The surface covered by this nanobody is a set of strands and adjoining loops, rich in acidic side chains and with a small hydrophobic patch. It belongs to a DUF306 domain-containing protein from Leucobacter.

Target sequence: MDAAEDARDDAAETTIASEVVGTWKAEEAGDVAAELTFESGGALSGSDGCNTLTGRWEADETRIEFDDVAITQKECIGIEPWLGRLDEATLSGDTLTIFDEAETQIGTLHRS

Starting nanobody: EVQLVESGGGVVQPGRSLRLSCAASGFTFKFKAMHWVRQAPGKGLEWIGYIRSGGETDYNPSLKSLVTISRDDSTNTLYLQMNSLRAEDTAIYYCAKRSSVQPEGESPLDFAYWGKGTLVTVSS

In silico complex, binder last:
Amino acid sequence: MDAAEDARDDAAETTIASEVVGTWKAEEAGDVAAELTFESGGALSGSDGCNTLTGRWEADETRIEFDDVAITQKECIGIEPWLGRLDEATLSGDTLTIFDEAETQIGTLHRS
Amino acid sequence: EVQLVESGGGVVQPGRSLRLSCAASGFTFKFKAMHWVRQAPGKGLEWIGYIRSGGETDYNPSLKSLVTISRDDSTNTLYLQMNSLRAEDTAIYYCAKRSSVQPEGESPLDFAYWGKGTLVTVSS
């Protein structure tokens, strides 16, 4: 019987909410330098490669939802940012897939 | 698709109370801030207030003593309780939802999704 060994298992079971905490970045060889940072208290920050984003996130068992996200309005010459259209995300392994409000995939980020 | 449907409007005497409802579908209601807005006859839109995921509220200071916003996430329903109604509270009342991302400095009335509204008439 190994009940004492179970006490080393830290209290957080793997969930989308616990797994998403941290920083996620687009591939460096890809389009723009998009990134998001998820804090355990629900705060969200990031950049679409041009403008900065600040807001909030929540998660259930299947997806991550974003709300109250403010984005700066710098002119983005020579690049076509996509992260400013975010609405939802799904998590599979180390890939965070981002969707817009039309449920269209708009890009991916990877755990960094 | 996002759908917002208000109900509970009607004719009510001054001094009385009224509760409006907004049935929401097509999005994960419990994660999104929800707003109430009204428009009196011949006037512009007036923001009433919001309720955030988790229940935190904020109100137009001029209406704060009149209204209470609440939500029931188990039924995807937003509520507006109005008390001590006056003739000037006659308006079409709308529930509304913003896009998840908004530019900094955006107008407080720039909502992506609106219900069709419910008419409240405060009349003797």

Numbering is sequential along each chain rather than by an antibody scheme. The binder's CDR1 lies over target E58 to D60, E65 and D67, CDR2 meets target D68, and CDR3 pairs its backbone with target V69 and I71. All complexes are modeled, and the outcomes drawn from them are predictions rather than measurements. Each candidate is compared with the baseline, the best design so far.

Problem: What does K32→R + E104→I do to the starting binder?

Solution: Predicted affinity increases, and both mutations enter the baseline. In CDR1, arginine keeps the salt bridges to target E65 and D87 and adds packing against E65. In CDR3, isoleucine keeps the backbone hydrogen bonds, gains contact with target A70 and removes a negative charge near an acidic surface. Either mutation could be responsible.

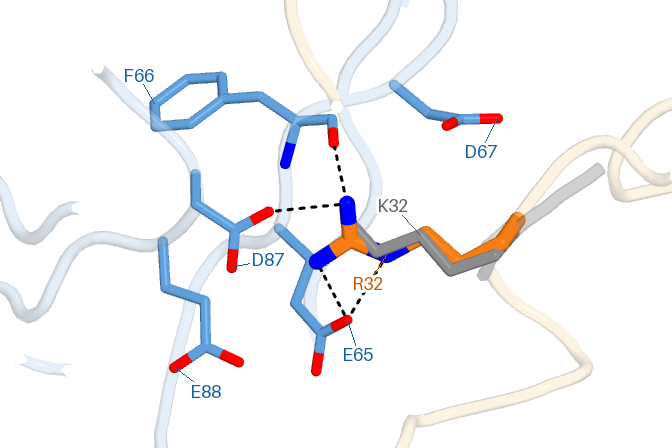
K32→R with target E65, F66, D67 and D87, showing the old side chain in gray, the new in orange and the target in blue. Each close-up shows one of several predicted models, with close polar atoms joined by dashes; some don't hold up in repeat predictions, and the text doesn't count them.

Problem: How does G105→L in CDR3 fare?

Solution: The candidate ranks far lower. Glycine has no lasting target contact, and leucine only grazes target Q73, while binder R32, S99 and P103 lose contacts. The loop may need glycine's flexibility.

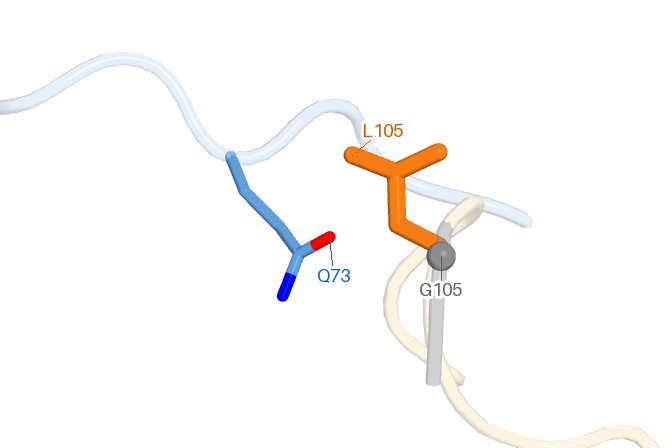
G105→L beside target Q73.

Problem: What follows from V101→Y in CDR3?

Solution: A much weaker binder is expected. Valine nestles against target V69, I71, G84 and L86, whereas the tyrosine variant cannot be placed reliably. The ring is probably too bulky for this patch.

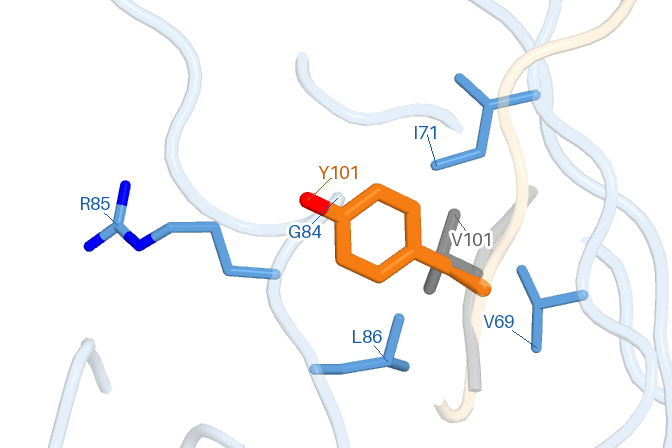
V101→Y with target V69, I71, G84 and L86.

Problem: Where does R32→K + P103→A rank?

Solution: It ranks lower. Lysine keeps the salt bridges but gives up packing on target E65, and alanine in CDR3 touches target Q73 but no longer I71. Losing proline's rigidity may also matter.

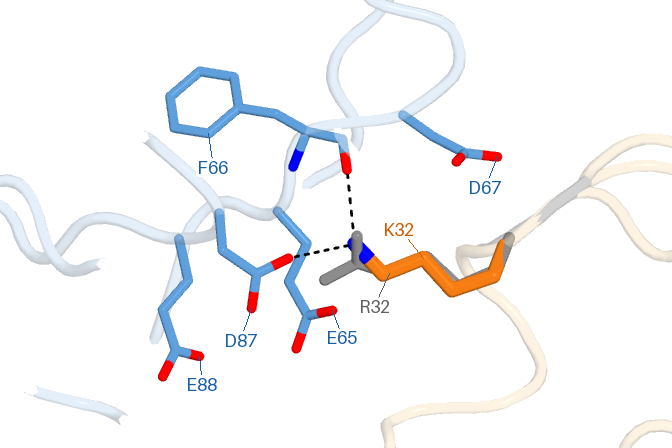
R32→K with target E65, D67 and D87.

Problem: What happens with R32→I + S53→D?

Solution: Predicted affinity decreases sharply, and the binding pose is uncertain. Isoleucine cannot form arginine's salt bridges. In CDR2, aspartate replaces a serine hydrogen-bonded to target E58, plausibly introducing repulsion.

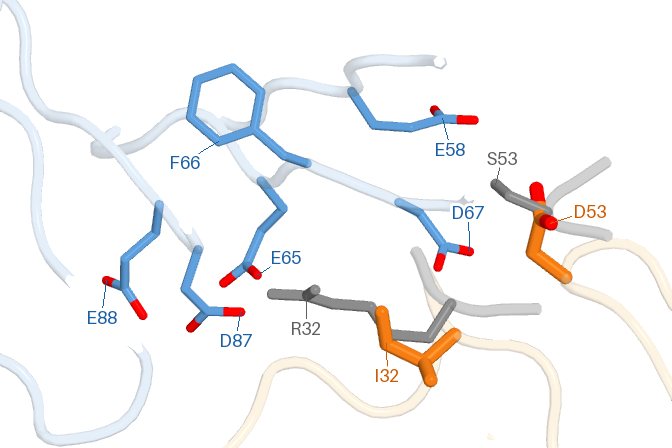
R32→I + S53→D with target E58, E65, D67 and D87.

Problem: What does adding a hydroxyl through F31→Y do in CDR1?

Solution: The candidate is predicted to bind far worse. Phenylalanine rests on target E58, A59, D60 and E65, and tyrosine trades the A59 packing for a hydrogen bond to its backbone. Binder T28, R32 and S53 all lose contacts, suggesting that accommodating the hydroxyl disturbs the surrounding fit.

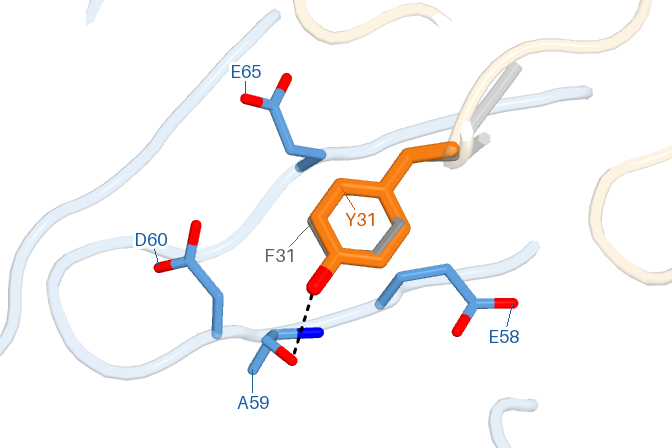
F31→Y with target E58, A59, D60 and E65.

Problem: How does T28→V in CDR1 compare?

Solution: It is expected to reduce affinity. Threonine packs against and hydrogen-bonds to target E65. Valine, similar in shape but lacking the hydroxyl, loses both interactions and merely brushes target E103.

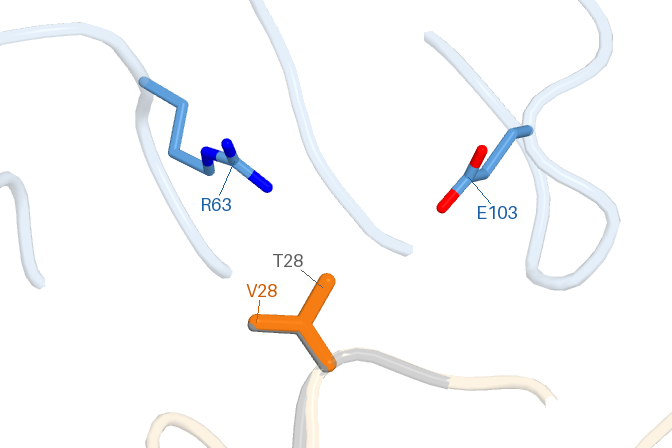
T28→V with target R63 and E103, the old binder overlaid on the new pose.

Problem: What comes of F31→R + R32→N?

Solution: The candidate ranks far lower, with no dependable pose. The aromatic ring and the arginine bridging target E65 and D87 are both gone. A positive charge one position earlier apparently cannot compensate.

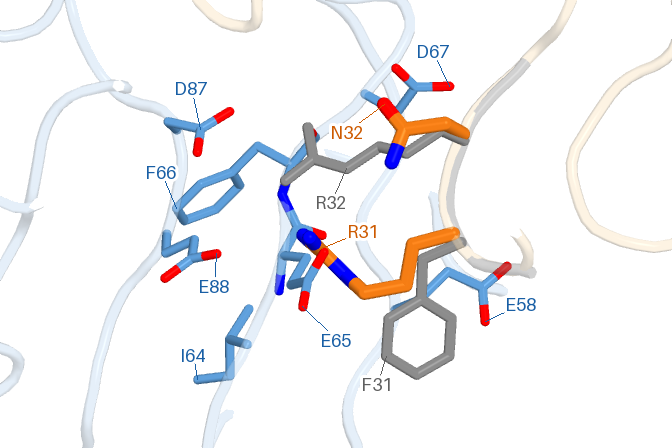
F31→R + R32→N overlaid on the earlier pose, with target E58, E65, D67 and D87.

Problem: What is the effect of R52→Y in CDR2?

Solution: Predicted affinity decreases greatly. Arginine forms a salt bridge with target D68, which tyrosine scarcely reaches, and binder T28, R32 and S99 also lose contacts. The charge pair likely helps seat the nanobody.

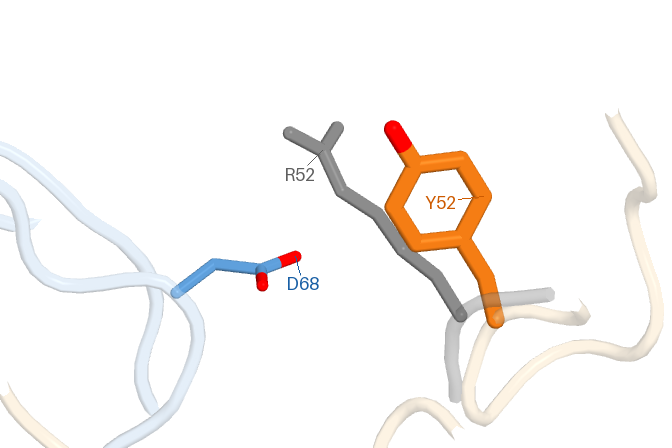
R52→Y beside target D68.

Problem: How does D110→N in CDR3 turn out?

Solution: It is expected to enhance affinity and joins the baseline. Neither residue holds a steady target contact, so contacts do not explain the gain. Removing a negative charge may ease long-range repulsion from the acidic target.

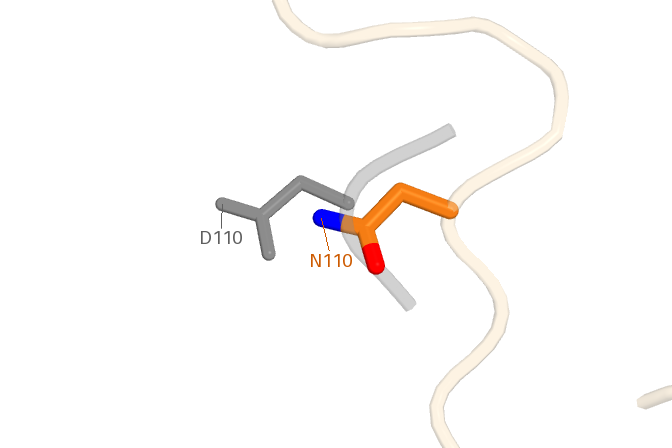
D110→N, with no target residue close enough to draw.

Problem: What does R32→K + A33→V do in CDR1?

Solution: This candidate is predicted to bind much worse. Of arginine's contacts, lysine retains only the salt bridge to target D87, and position 33 loses its backbone hydrogen bond to target D67. Lysine keeps more contacts when next to alanine, so the branched valine may be displacing the loop.

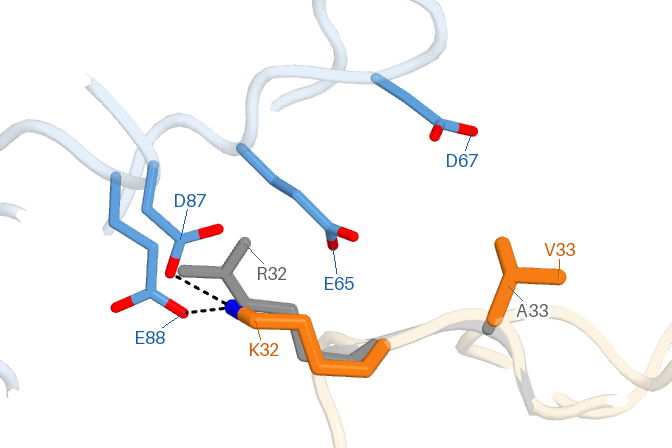
R32→K + A33→V with target E65, D67 and D87, the old binder overlaid on the new pose.

Problem: How do the mutations T28→V + F31→Y behave together?

Solution: The pair ranks far lower. Valine again loses threonine's hold on target E65. Tyrosine hydrogen-bonds to target D60 but leaves E58 and A59, and the new bond seems a poor exchange for the lost contacts.

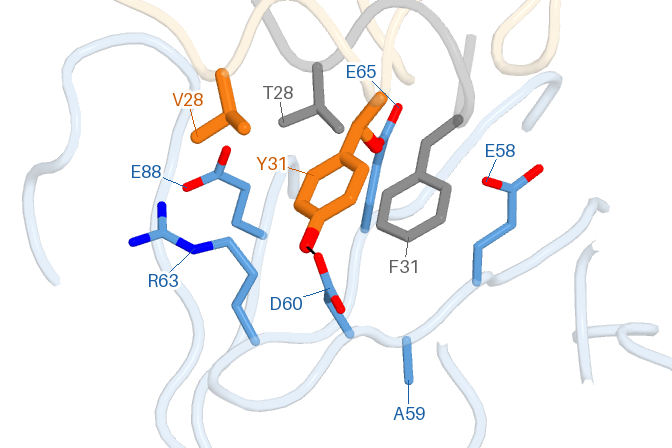
T28→V + F31→Y with target E58, A59, D60 and E65.

Problem: What about R32→N + S99→H?

Solution: It is expected to be a far weaker binder. Short, neutral asparagine loses the salt bridges and only skims target E65 and D67. In CDR3, histidine keeps serine's hydrogen bond to target E101 and adds packing there, which points to position 32 as the likelier cause.

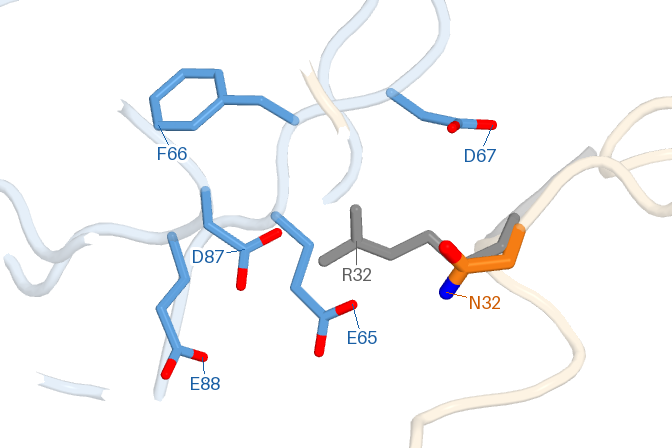
R32→N with target E65, D67 and D87.

Problem: Where does Q102→Y in CDR3 rank?

Solution: It ranks about level, so the baseline keeps glutamine. Tyrosine preserves the backbone pairing with target V69 and I71 and adds packing along D68, V69 and A70. This position seems to contribute mainly through its backbone.

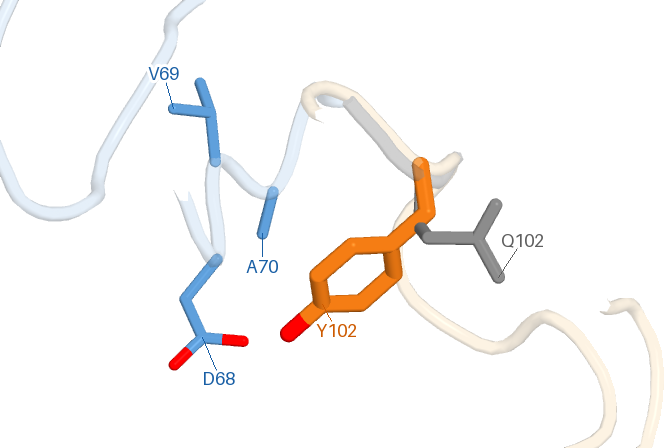
Q102→Y with target D68, V69 and A70.

Problem: What results from V101→M + Y113→I in CDR3?

Solution: Predicted affinity decreases steeply. Methionine touches the same hydrophobic patch as valine, while isoleucine loses tyrosine's hydrogen bond to target E101. That loss, a strained methionine fit or both could explain the result.

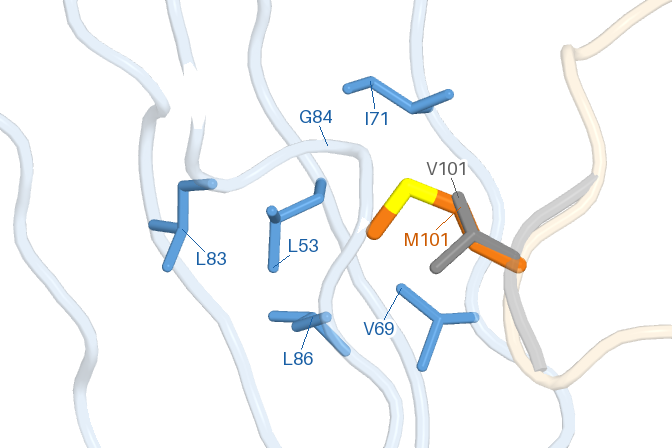
V101→M with target V69, I71, G84 and L86.

Problem: How does R32→K + Q102→R fare?

Solution: It is predicted to bind far worse. Lysine keeps the salt bridges but loses packing on target E65 and D67 and the hydrogen bond to the F66 backbone. Binder R102 makes only the existing backbone bonds, so its added charge finds no partner.

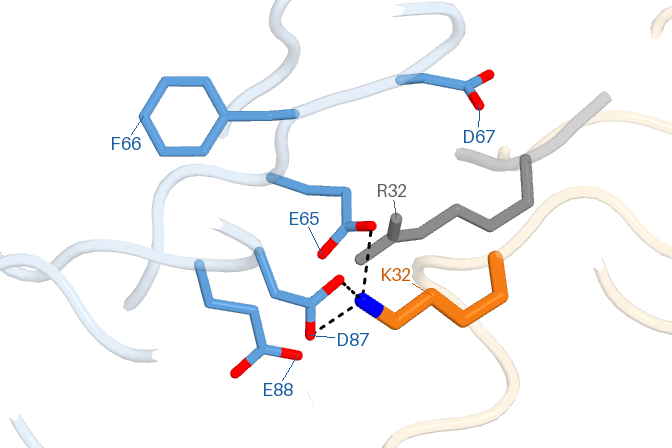
R32→K with target E65, F66, D67 and D87.

Problem: What does A33→S + L109→F do?

Solution: The candidate is expected to be a stronger binder and becomes the baseline. Serine keeps the backbone hydrogen bond to target D67, and its small hydroxyl adds bonds to D67 and D68. Neither leucine nor phenylalanine at CDR3 position 109 steadily touches the target. Serine offers the more visible explanation, but its effect is not isolated.

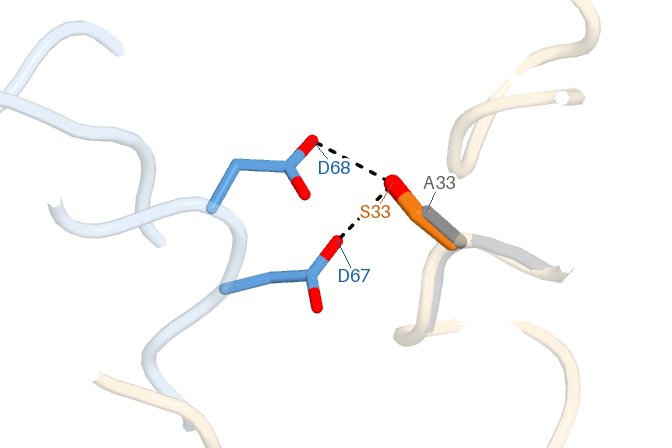
A33→S with target D67 and D68.

The best design overall carries K32→R + A33→S + E104→I + L109→F + D110→N and ranks far higher than the start, with a confidently modeled interface.

Final nanobody: EVQLVESGGGVVQPGRSLRLSCAASGFTFKFRSMHWVRQAPGKGLEWIGYIRSGGETDYNPSLKSLVTISRDDSTNTLYLQMNSLRAEDTAIYYCAKRSSVQPIGESPFNFAYWGKGTLVTVSS

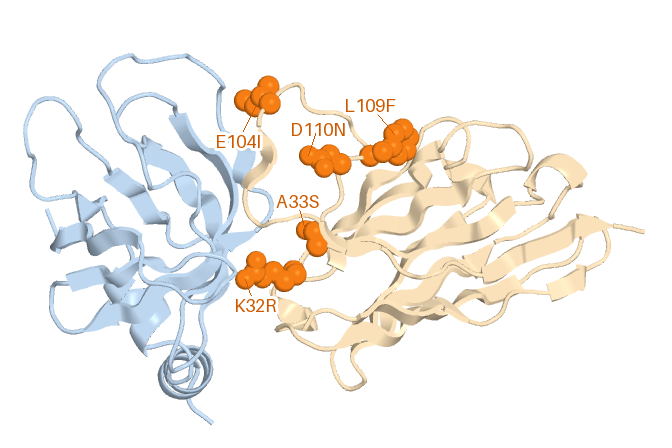
The final complex, with the target in pale blue, the binder in pale orange and side chains that differ from the start as orange spheres.

Against this target, the predictions favor well-placed partners for its acidic residues. Binder R32 bridges target E65 and D87, and binder R52 pairs with target D68. Hydroxyl groups complete the network: binder T28 meets target E65, binder S33 meets target D67 and D68, binder S53 meets target E58, and binder Y113 meets target E101. Of these hydroxyl positions, only 28 is tested alone.

For packing, the predictions favor phenylalanine at binder position 31 and compact valine at 101, with the CDR3 backbone from 100 to 104 running along the target strand. Proline at 103 and isoleucine at 104 appear to suit that stretch, supported by glycine at 105 and neutral asparagine at 110. They disfavor a bulky residue at binder position 101 or 105, a hydroxyl on the ring at 31, and losing the salt bridges at 32 or 52. An added positive charge or hydrogen bond does not appear to make up for disturbing the contacts already in place.